# A minibinder against DotC

The starting design is a 63-residue minibinder that lays its second and third helices against a mostly helical face of DotC, a type IV secretion system protein from Acidithiobacillus. All structures here are computed, and every effect on binding is a judgement drawn from a prediction model's scoring of the interface, with nothing measured.

Target: MLWTLPQLEHLQPAQVVRAHTSPLHLERRALVQEAETIAAQGGLAWETQRINQVLRHQSQHLDKIFNFAPLMEQGGLLPPVLIKGHRQAHYGPDLIRTARAVYRIVQPAIFHSVTPNWRSILIRHFRAPGLDTIPPALLPHNARQRQIWERAAALGWSAGVAEARSIYRQDLARLTMDLTGMIQFQRLLDEGKVSTPVMAVAHLGIERGKRLDGEAQRMAVGVAERRITRPAGFQSPRYWRVLPR

Starting design: MRDDSDTKERFIRAFRNLPDGGDREDFIEAYVDYLMFLIDSGDDPDDELDEEFDRLFDEYFDD

This is the structural model for those sequences.
């Protein structure tokens, strides 16, 4: 159940009438820690739900933009992820080396049974404890403790909201890197500058086994196995030409 | 944060340039910026812009 910051801030002290009270300075430290922790969990859960609502509103656009299906190779092979580095120049006494762009493979091609989907990467679910689970001894008992509680709760909530946004930014950056890196690989492939992975196929035929959950014996027919035997790689030839005099 | 009108205009321009040989990576970056704007603001979706985006995307983007 998702509650709001005001609900935490205004939680009734009557629930703690039966609880023992401690000296103010000891209760103050415990009061602050409880308010901040609970509020952070609440703020995280609240902001994550709000972010999910924005993502759901954008779902048709996200489906079109972060569509990995055309990038998948036949047989469920996910292409490598590249990153493009800056141009470089290195100067030595008898060699000048320049590169218009430097590419690096940060993820190799892998078999992936499910096409990547932005929902599985961006949609997060966090829960906050119910407000009824807070020990009565840790709730404010007077106006001074109420002020301390409310201030600590506001700080905790803000930290939780910031954490939700930080997690989302990291997830979105990863999703964007994966998509753009695969697009870059396809572009270089079309230009003949990279190779696809080399695969081998083995036909294993028939496998027999017992079912774990039944009396019926099980037999698999037409069993095949695919293996990546050489990863994708760069294919730029290097050569020297003597410049005219 | 980027200005609201600047982010929306950059997104629309990048999208409209896509059929004319625009850089798809620039379009993705512009959309990511727009999405971040929507999340940071929270309360101001432009339904007319989203509908125009859908029409343009369906017309020119093909998967």
């Amino acid at each position: 159940m998702l509650w709001t910051l005001p609900q935490l801030e205004h939680l009734q002290p009557a629930q703690v009438v039966r609880a023992h009270t401690s000296p103010l300075h000891l209760e103050r430290r415990a009061l602050v820690q409880e308010a901040e922790t609970i509020a952070a969990q609440g703020g995280l859960a609240w902001e994550t739900q709000r972010i999910n609502q924005v993502l759901r509103h954008q779902s048709q656009h996200l489906d079109k933009i972060f569509n990995f299906a055309p990038l998948m190779e036949q047989g469920g092979l996910l292409p490598p992820v590249l990153i493009k580095g800056h141009r470089q120049a290195h100067y030595g006494p008898d060699l000048i080396r320049t590169a218009r762009a430097v590419y690096r493979i940060v993820q190799p091609a892998i078999f992936h049974s499910v096409t990547p989907n932005w929902r599985s990467i961006l949609i997060r679910h966090f829960r906050a404890p119910g407000l009824d689970t807070i020990p009565p001894a840790l709730l404010p008992h007077n106006a001074r403790q109420r002020q301390i509680w409310e201030r600590a709760a506001a700080l905790g909530w803000s930290a939780g909201v910031a954490e939700a946004r930080s997690i989302y930014r990291q997830d979105l950056a990863r999703l964007t890197m994966d998509l753009t890196g695969m697009i870059q690989f396809q572009r270089l492939l079309d230009e003949g500058k990279v190779s696809t992975p080399v695969m081998a196929v083995a036909h294993l035929g028939i496998e027999r086994g017992k079912r774990l959950d039944g009396e019926a014996q099980r037999m698999a027919v037409g069993v095949a196995e695919r293996r990546i035997t050489r990863p994708a790689g760069f294919q730029s030839p290097r050569y020297w030409r003597v410049l005219p005099r | 944060m980027r200005d609201d009108s600047d982010t929306k205009e950059r997104f629309i321009r990048a999208f409209r340039n896509l059929p004319d040989g625009g850089d798809r990576e620039d379009f993705i970056e512009a959309y990511v910026d727009y999405l971040m704007f929507l999340i940071d603001s929270g309360d101001d979706p432009d339904d007319e812009l989203d509908e125009e985006f859908d029409r343009l995307f369906d017309e020119y983007f093909d998967d």

Helix 2 runs from the target's Ile183 and Arg187, past Ile65 and Leu172, to Ile51 and Tyr168. Helix 3 lies beside it, against the target's His61 and Lys64. Each mutant is made from the best design so far and compared with it.

## Along helix 2

What happens with E25I and D50V? The binder's Glu25 rests on the target's Thr180, hydrogen-bonds to Gln184 and forms a salt bridge with Arg187, while its Asp50 hydrogen-bonds to the target's Gln58. The mutant ranks about level with the start, which stays in place. Ile25 lies against the target's Thr180, Ile183 and Arg187, and Val50 finds no lasting partner. New nonpolar contact may offset the lost polar bonds.

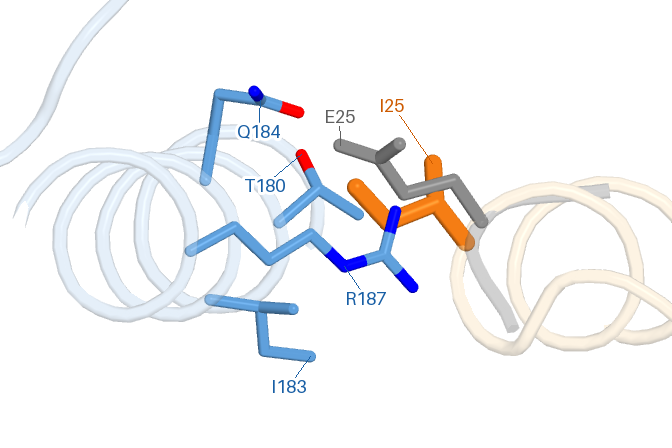
E25I beside the target's Thr180, Ile183, Gln184 and Arg187, with the old side chain gray, the new one orange and target residues blue. These views use one predicted model apiece and draw its polar contacts as dashes; the text follows the consensus of the predictions, so the two can differ.

And if E25I comes with V32A, where the binder's Val32 touches the target's Leu172? This pair is predicted to improve binding and becomes the best design so far. Ile25 meets the target's Thr180, Ile183, Gln184 and Arg187, and Ala32 still reaches Leu172. The binder's Tyr31 picks up the target's Phe66, though its Asp50 loses the bond to Gln58. A smaller side chain may let the helix settle better, but neither change is tested alone.

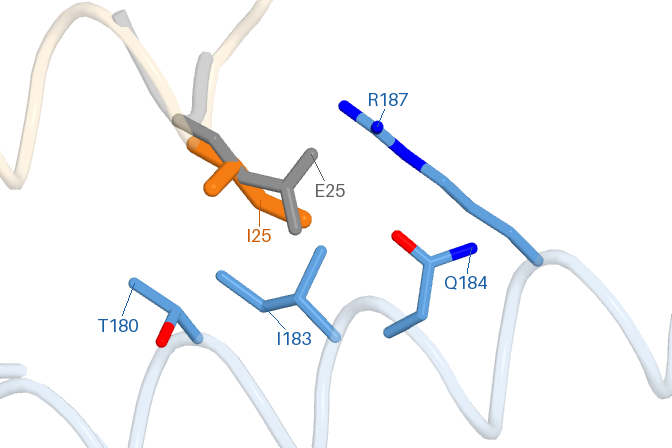
E25I among the target's Thr180, Ile183, Gln184 and Arg187.

How do D23N and E29V fare? The binder's Asp23 now has a salt bridge to the target's Arg187, and its Glu29 grazes Thr176 and Thr180. The modelled interaction gets weaker. Asn23 keeps a hydrogen bond to Arg187, and Val29 only brushes Thr176. Losing the negative charge opposite the arginine is a plausible cause.

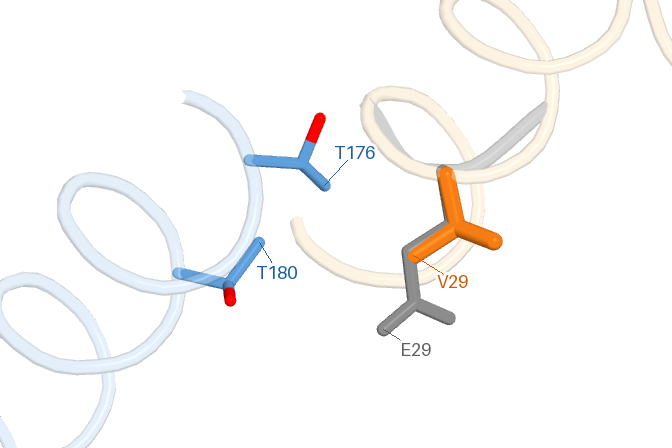
E29V near the target's Thr176 and Thr180.

What about D23L with F27A, replacing the binder's salt bridge to Arg187 and its ring against the target's Ile65? The mutant scores below the best design so far. Neither new side chain holds a contact, and the binder's Arg24 leaves the target's Ile183. Either the missing charge or the missing ring could be responsible.

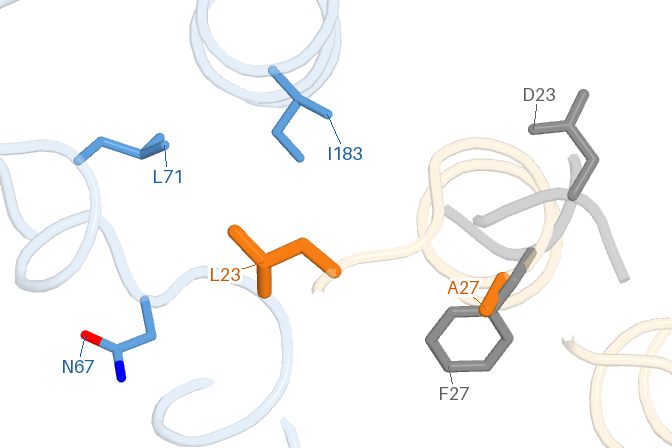
D23L and F27A, with the old binder laid onto the new pose, near the target's Asn67, Leu71 and Ile183.

Do I25L and M36Y suit the target? The binder's Ile25 sits among the target's Thr180, Ile183, Gln184 and Arg187, and its Met36 lies on Tyr168, Arg169 and Leu172. Together the changes are predicted to impair binding. Leu25 gives up Gln184 and Tyr36 gives up Leu172. Both remain largely nonpolar, so shape may be the problem.

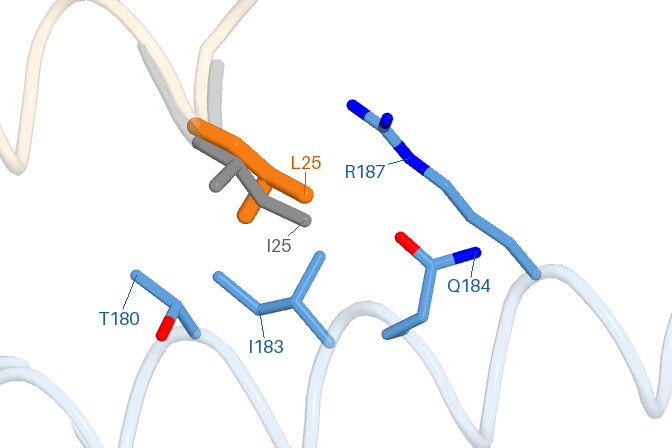
I25L beside the target's Thr180, Ile183, Gln184 and Arg187.

What if F27D and M36K put charges where the binder touches the target's Ile65 and the Tyr168, Arg169 and Leu172 patch? This mutant ranks lower. Asp27 has no stable contact and Lys36 keeps only Leu172, although the binder's Ile28 now reaches Ile65. A carboxylate is probably a poor substitute for a ring beside isoleucine.

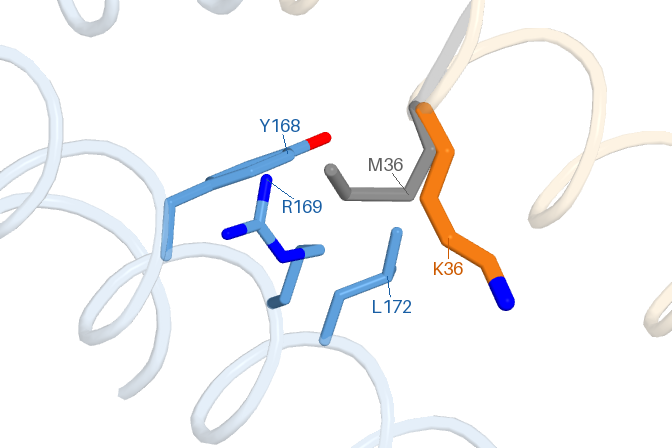
M36K by the target's Tyr168, Arg169 and Leu172.

## Where helices 2 and 3 meet the target

What comes of E29K and Y31R? The binder's Glu29 skims the target's Thr176 and Thr180, while its Tyr31 hydrogen-bonds to Gln58 and lies against Leu62, Ile65 and Phe66. The ranking hardly moves, and the changes are not kept. Lys29 stays peripheral, and Arg31 retains Gln58 and Ile65. The binder's Asp50 and Asp54 gain contacts with the target's His61, perhaps making up for packing lost elsewhere.

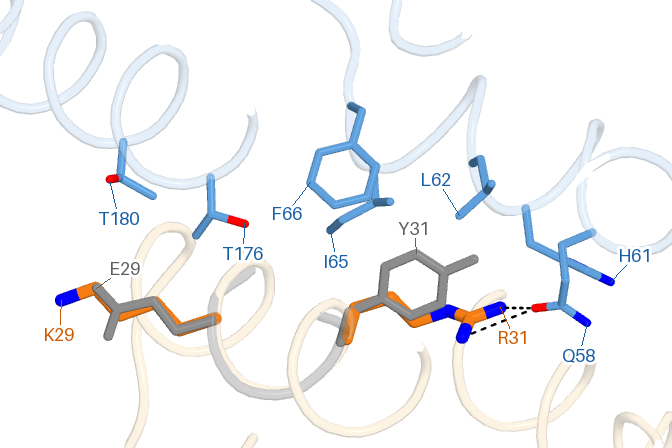
Y31R and E29K with the target's Gln58, His61, Leu62, Ile65, Phe66, Thr176 and Thr180.

How does the design respond to F57Y and D62E? The binder's Phe57 covers the target's His61, Lys64 and Ile65, and its Asp62 pairs with Lys64. Predicted binding is essentially unchanged, so neither is carried forward. Tyr57 touches only Lys64, and Glu62 drops the salt bridge. The binder's Phe53 reaches the target's Ile65, which may compensate.

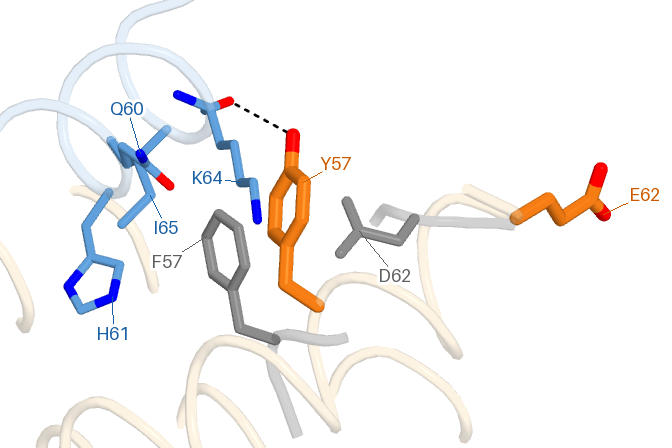
F57Y beside the target's Gln60, His61, Lys64 and Ile65.

What is the effect of Y31S with M36R? The binder's Tyr31 spans the target's Gln58, Leu62, Ile65 and Phe66, and its Met36 spans Tyr168, Arg169 and Leu172. The mutant scores on a par with the best design so far and does not replace it. Ser31 keeps just Ile65 and Arg36 just Arg169. The contacts do not explain why so much can go at no apparent cost.

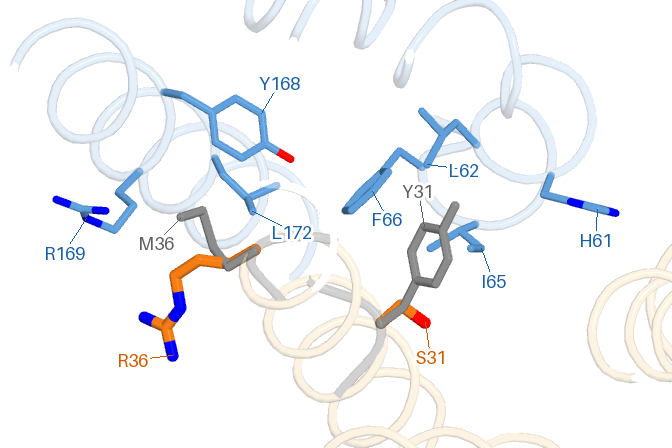
Y31S and M36R with the target's His61, Leu62, Ile65, Phe66, Tyr168, Arg169 and Leu172.

Where do F27Q and F53M lead, given that the binder's Phe27 rests on the target's Ile65 and its Phe53 on His61? The modelled interaction weakens. Met53 still meets His61, but Gln27 holds nothing, and the binder's Arg24 moves from the target's Ile183 toward Lys64 and Ile65. Suspicion falls on position 27, which again loses its nonpolar contact.

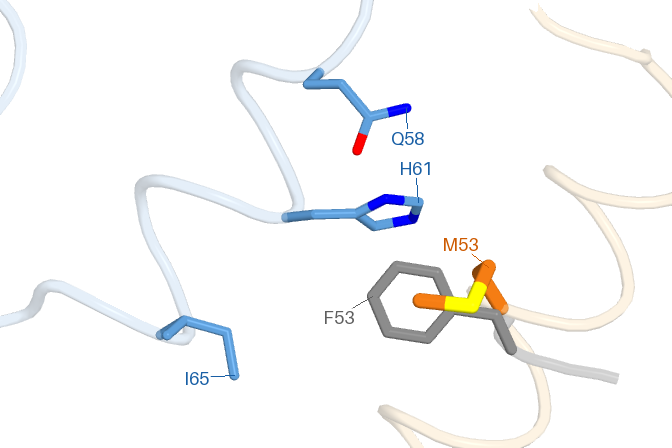
F53M near the target's Gln58, His61 and Ile65.

## The face from Ile51 to Leu179

What do I28P and E29D do? The binder's Ile28 nestles against the target's Phe66, Leu179 and Thr180, with its Glu29 at the fringe of Thr176 and Thr180. They are predicted to impair binding. Pro28 keeps those partners and adds Ile65, while Asp29 grazes Thr176. Nearby, the binder's Arg24 loses Ile183 and its Ile25 loses Arg187. Proline cannot donate a backbone hydrogen bond and may distort the helix.

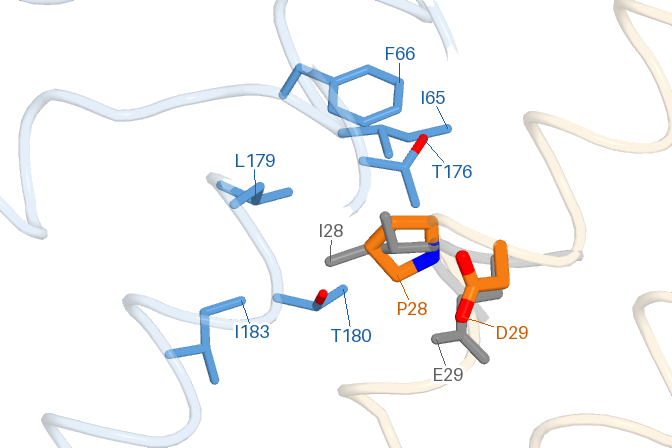
I28P and E29D with the target's Ile65, Phe66, Thr176, Leu179, Thr180 and Ile183.

How about A32L and I39Q? The binder's Ala32 faces the target's Leu172. Its Ile39 packs against Ile51, Val54 and Tyr168, with a backbone hydrogen bond to Arg50. The mutant ranks far lower, and the binder shifts on the target. Leu32 meets the target's Leu55 instead, and Gln39 keeps Arg50 and Val54 but leaves Ile51 and Tyr168. Binder residues 23 to 25 also lose contacts. Crowding at 32 and polarity at 39 may both contribute.

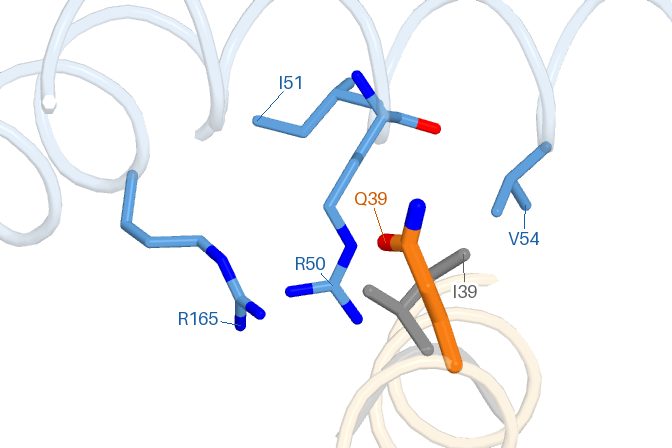
I39Q, with the old binder laid onto the new pose, by the target's Arg50, Ile51, Val54 and Arg165.

What follows from L35F and I39K? The binder's Leu35 touches the target's Gln58 and Leu172, a helical turn from Ile39 on Ile51, Val54 and Tyr168. This pair scores below the best design so far. Phe35 spreads over the target's Val54, Leu55, Gln58, Leu62 and Tyr168, but Lys39 retains only Val54, and the binder's Tyr31 loses its bond to Gln58. Like glutamine, lysine seems ill suited to this hydrophobic patch, though the bulky ring could share the blame.

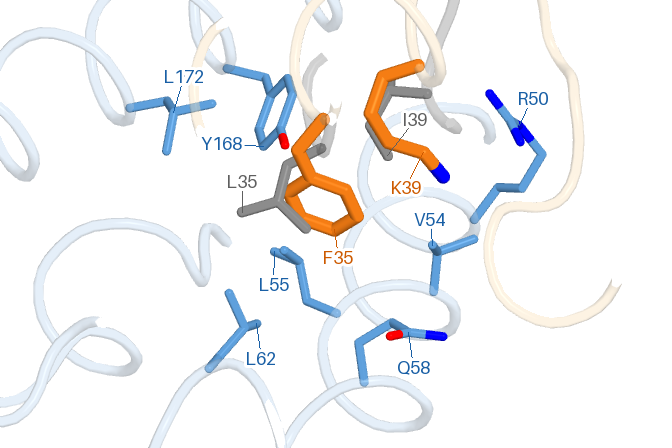
L35F and I39K among the target's Arg50, Val54, Leu55, Gln58, Leu62, Tyr168 and Leu172.

## Around His61, Ile65 and Arg169

What results from R24I and F57V, where the binder's Arg24 leans on the target's Ile183 and its Phe57 on His61, Lys64 and Ile65? The modelled interaction holds steady, and the changes are set aside. Ile24 brushes Ile183 and Arg187, and Val57 keeps Lys64. The binder's Phe53 reaches Ile65 and its Asp58 pairs with Lys64, so neighbours may cover for the missing ring.

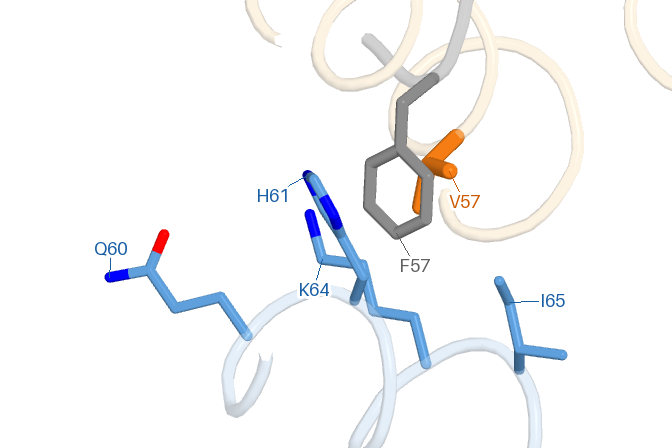
F57V by the target's Gln60, His61, Lys64 and Ile65.

And F57V with F27Q, replacing both the binder's ring on Ile65 and its ring on His61, Lys64 and Ile65? The mutant ranks lower. Val57 touches the target's Lys64 and Ile65, while Gln27 again has no lasting partner. Since F57V is tolerated alongside R24I, F27Q is the likelier cause.

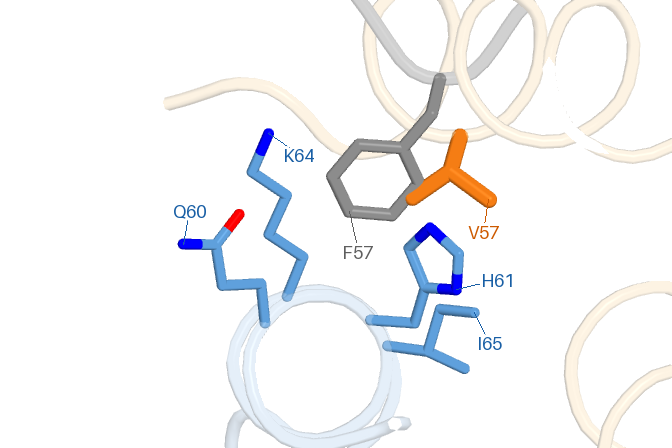
F57V with the target's Gln60, His61, Lys64 and Ile65.

What happens when M36V joins F53M? The binder's Met36 lies across the target's Tyr168, Arg169 and Leu172, and its Phe53 against His61. The modelled interaction gets stronger, making this the best design so far. Val36 touches only Arg169, and Met53 keeps His61. The binder's Pro45 gains the target's His57, and its Asp50 gains His61. Slimmer side chains may let the loop and helix 3 seat better, though the credit cannot be divided.

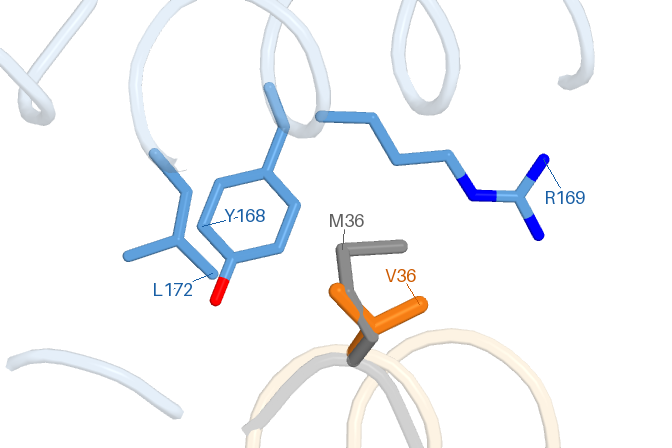
M36V beside the target's Tyr168, Arg169 and Leu172.

Do R2M and F61I make a difference? The binder's Arg2 has no regular contact with the target, and its Phe61 touches Lys64. The mutant scores about the same and is not adopted. Neither Met2 nor Ile61 holds a contact, suggesting that these outlying positions contribute little.

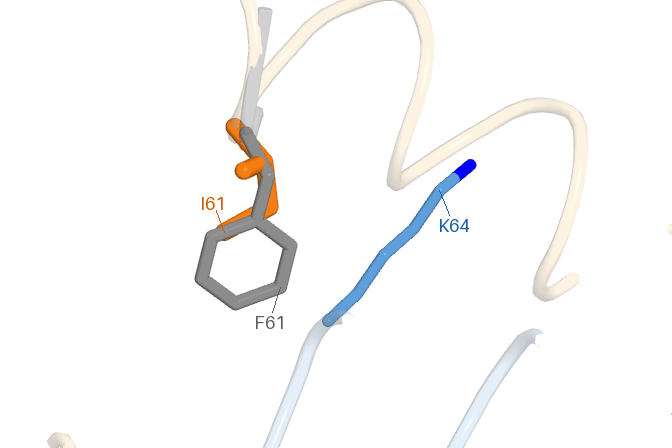
F61I near the target's Lys64.

How do F27L and Y31F compare? The binder's Phe27 sits on the target's Ile65, and its Tyr31 bonds to Gln58 while touching Leu62, Ile65 and Phe66. The pair is predicted to impair binding. Leu27 loses Ile65, and Phe31 keeps its packing and adds the target's His61 but cannot bond to Gln58. Because Ser31 also lacks that bond and is tolerated, leucine's shorter reach at 27 is the more likely explanation.

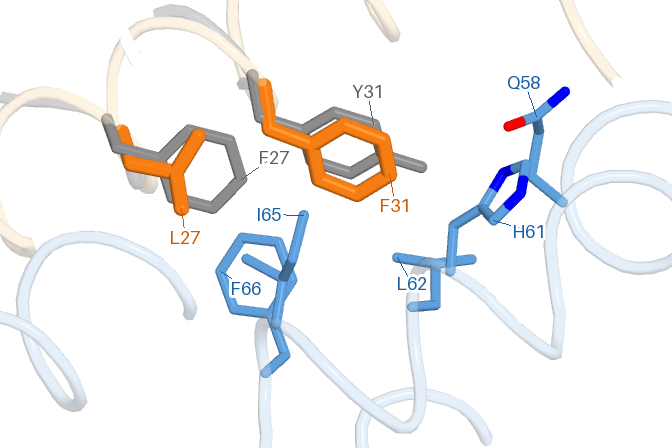
Y31F and F27L with the target's Gln58, His61, Leu62, Ile65 and Phe66.

## What DotC wants from a binder

The best design overall carries E25I, V32A, M36V and F53M. It ranks far higher than the start, and its interface is predicted with confidence.

Final design: MRDDSDTKERFIRAFRNLPDGGDRIDFIEAYADYLVFLIDSGDDPDDELDEEMDRLFDEYFDD

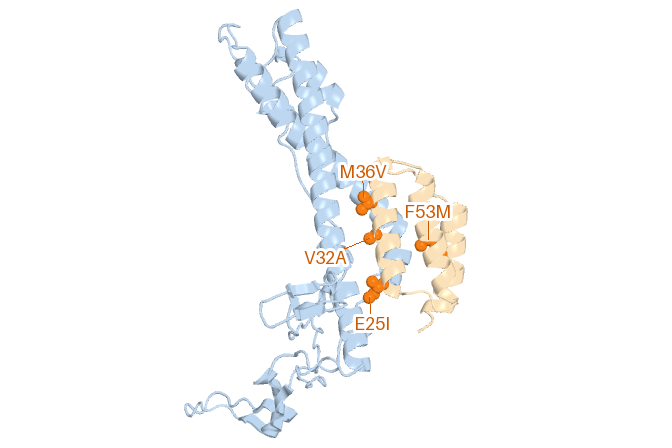
The final complex, with the target pale blue, the binder pale orange and side chains that differ from the start as orange spheres.

The predictions favor a largely nonpolar face on the binder's helix 2: Ile25 against the target's Thr180 and Ile183, Phe27 on Ile65, Ile28 on Phe66 and Leu179, a small Ala32 opposite Leu172, and Ile39 on Ile51, Val54 and Tyr168. Phe27 has the most consistent support, as every mutant replacing it ranks lower. The binder's Val36 and Met53 are favored as a pair, and its Asp23 supplies a negative charge for the target's Arg187. Binder positions 24, 31, 57 and 61 appear more forgiving.

All of this comes from paired changes, so advice on any single position is an inference. On that basis, the predictions argue against removing the binder's ring at 27 or charge at 23, and against proline at 28, bulk at 32, or a polar or charged side chain at 39.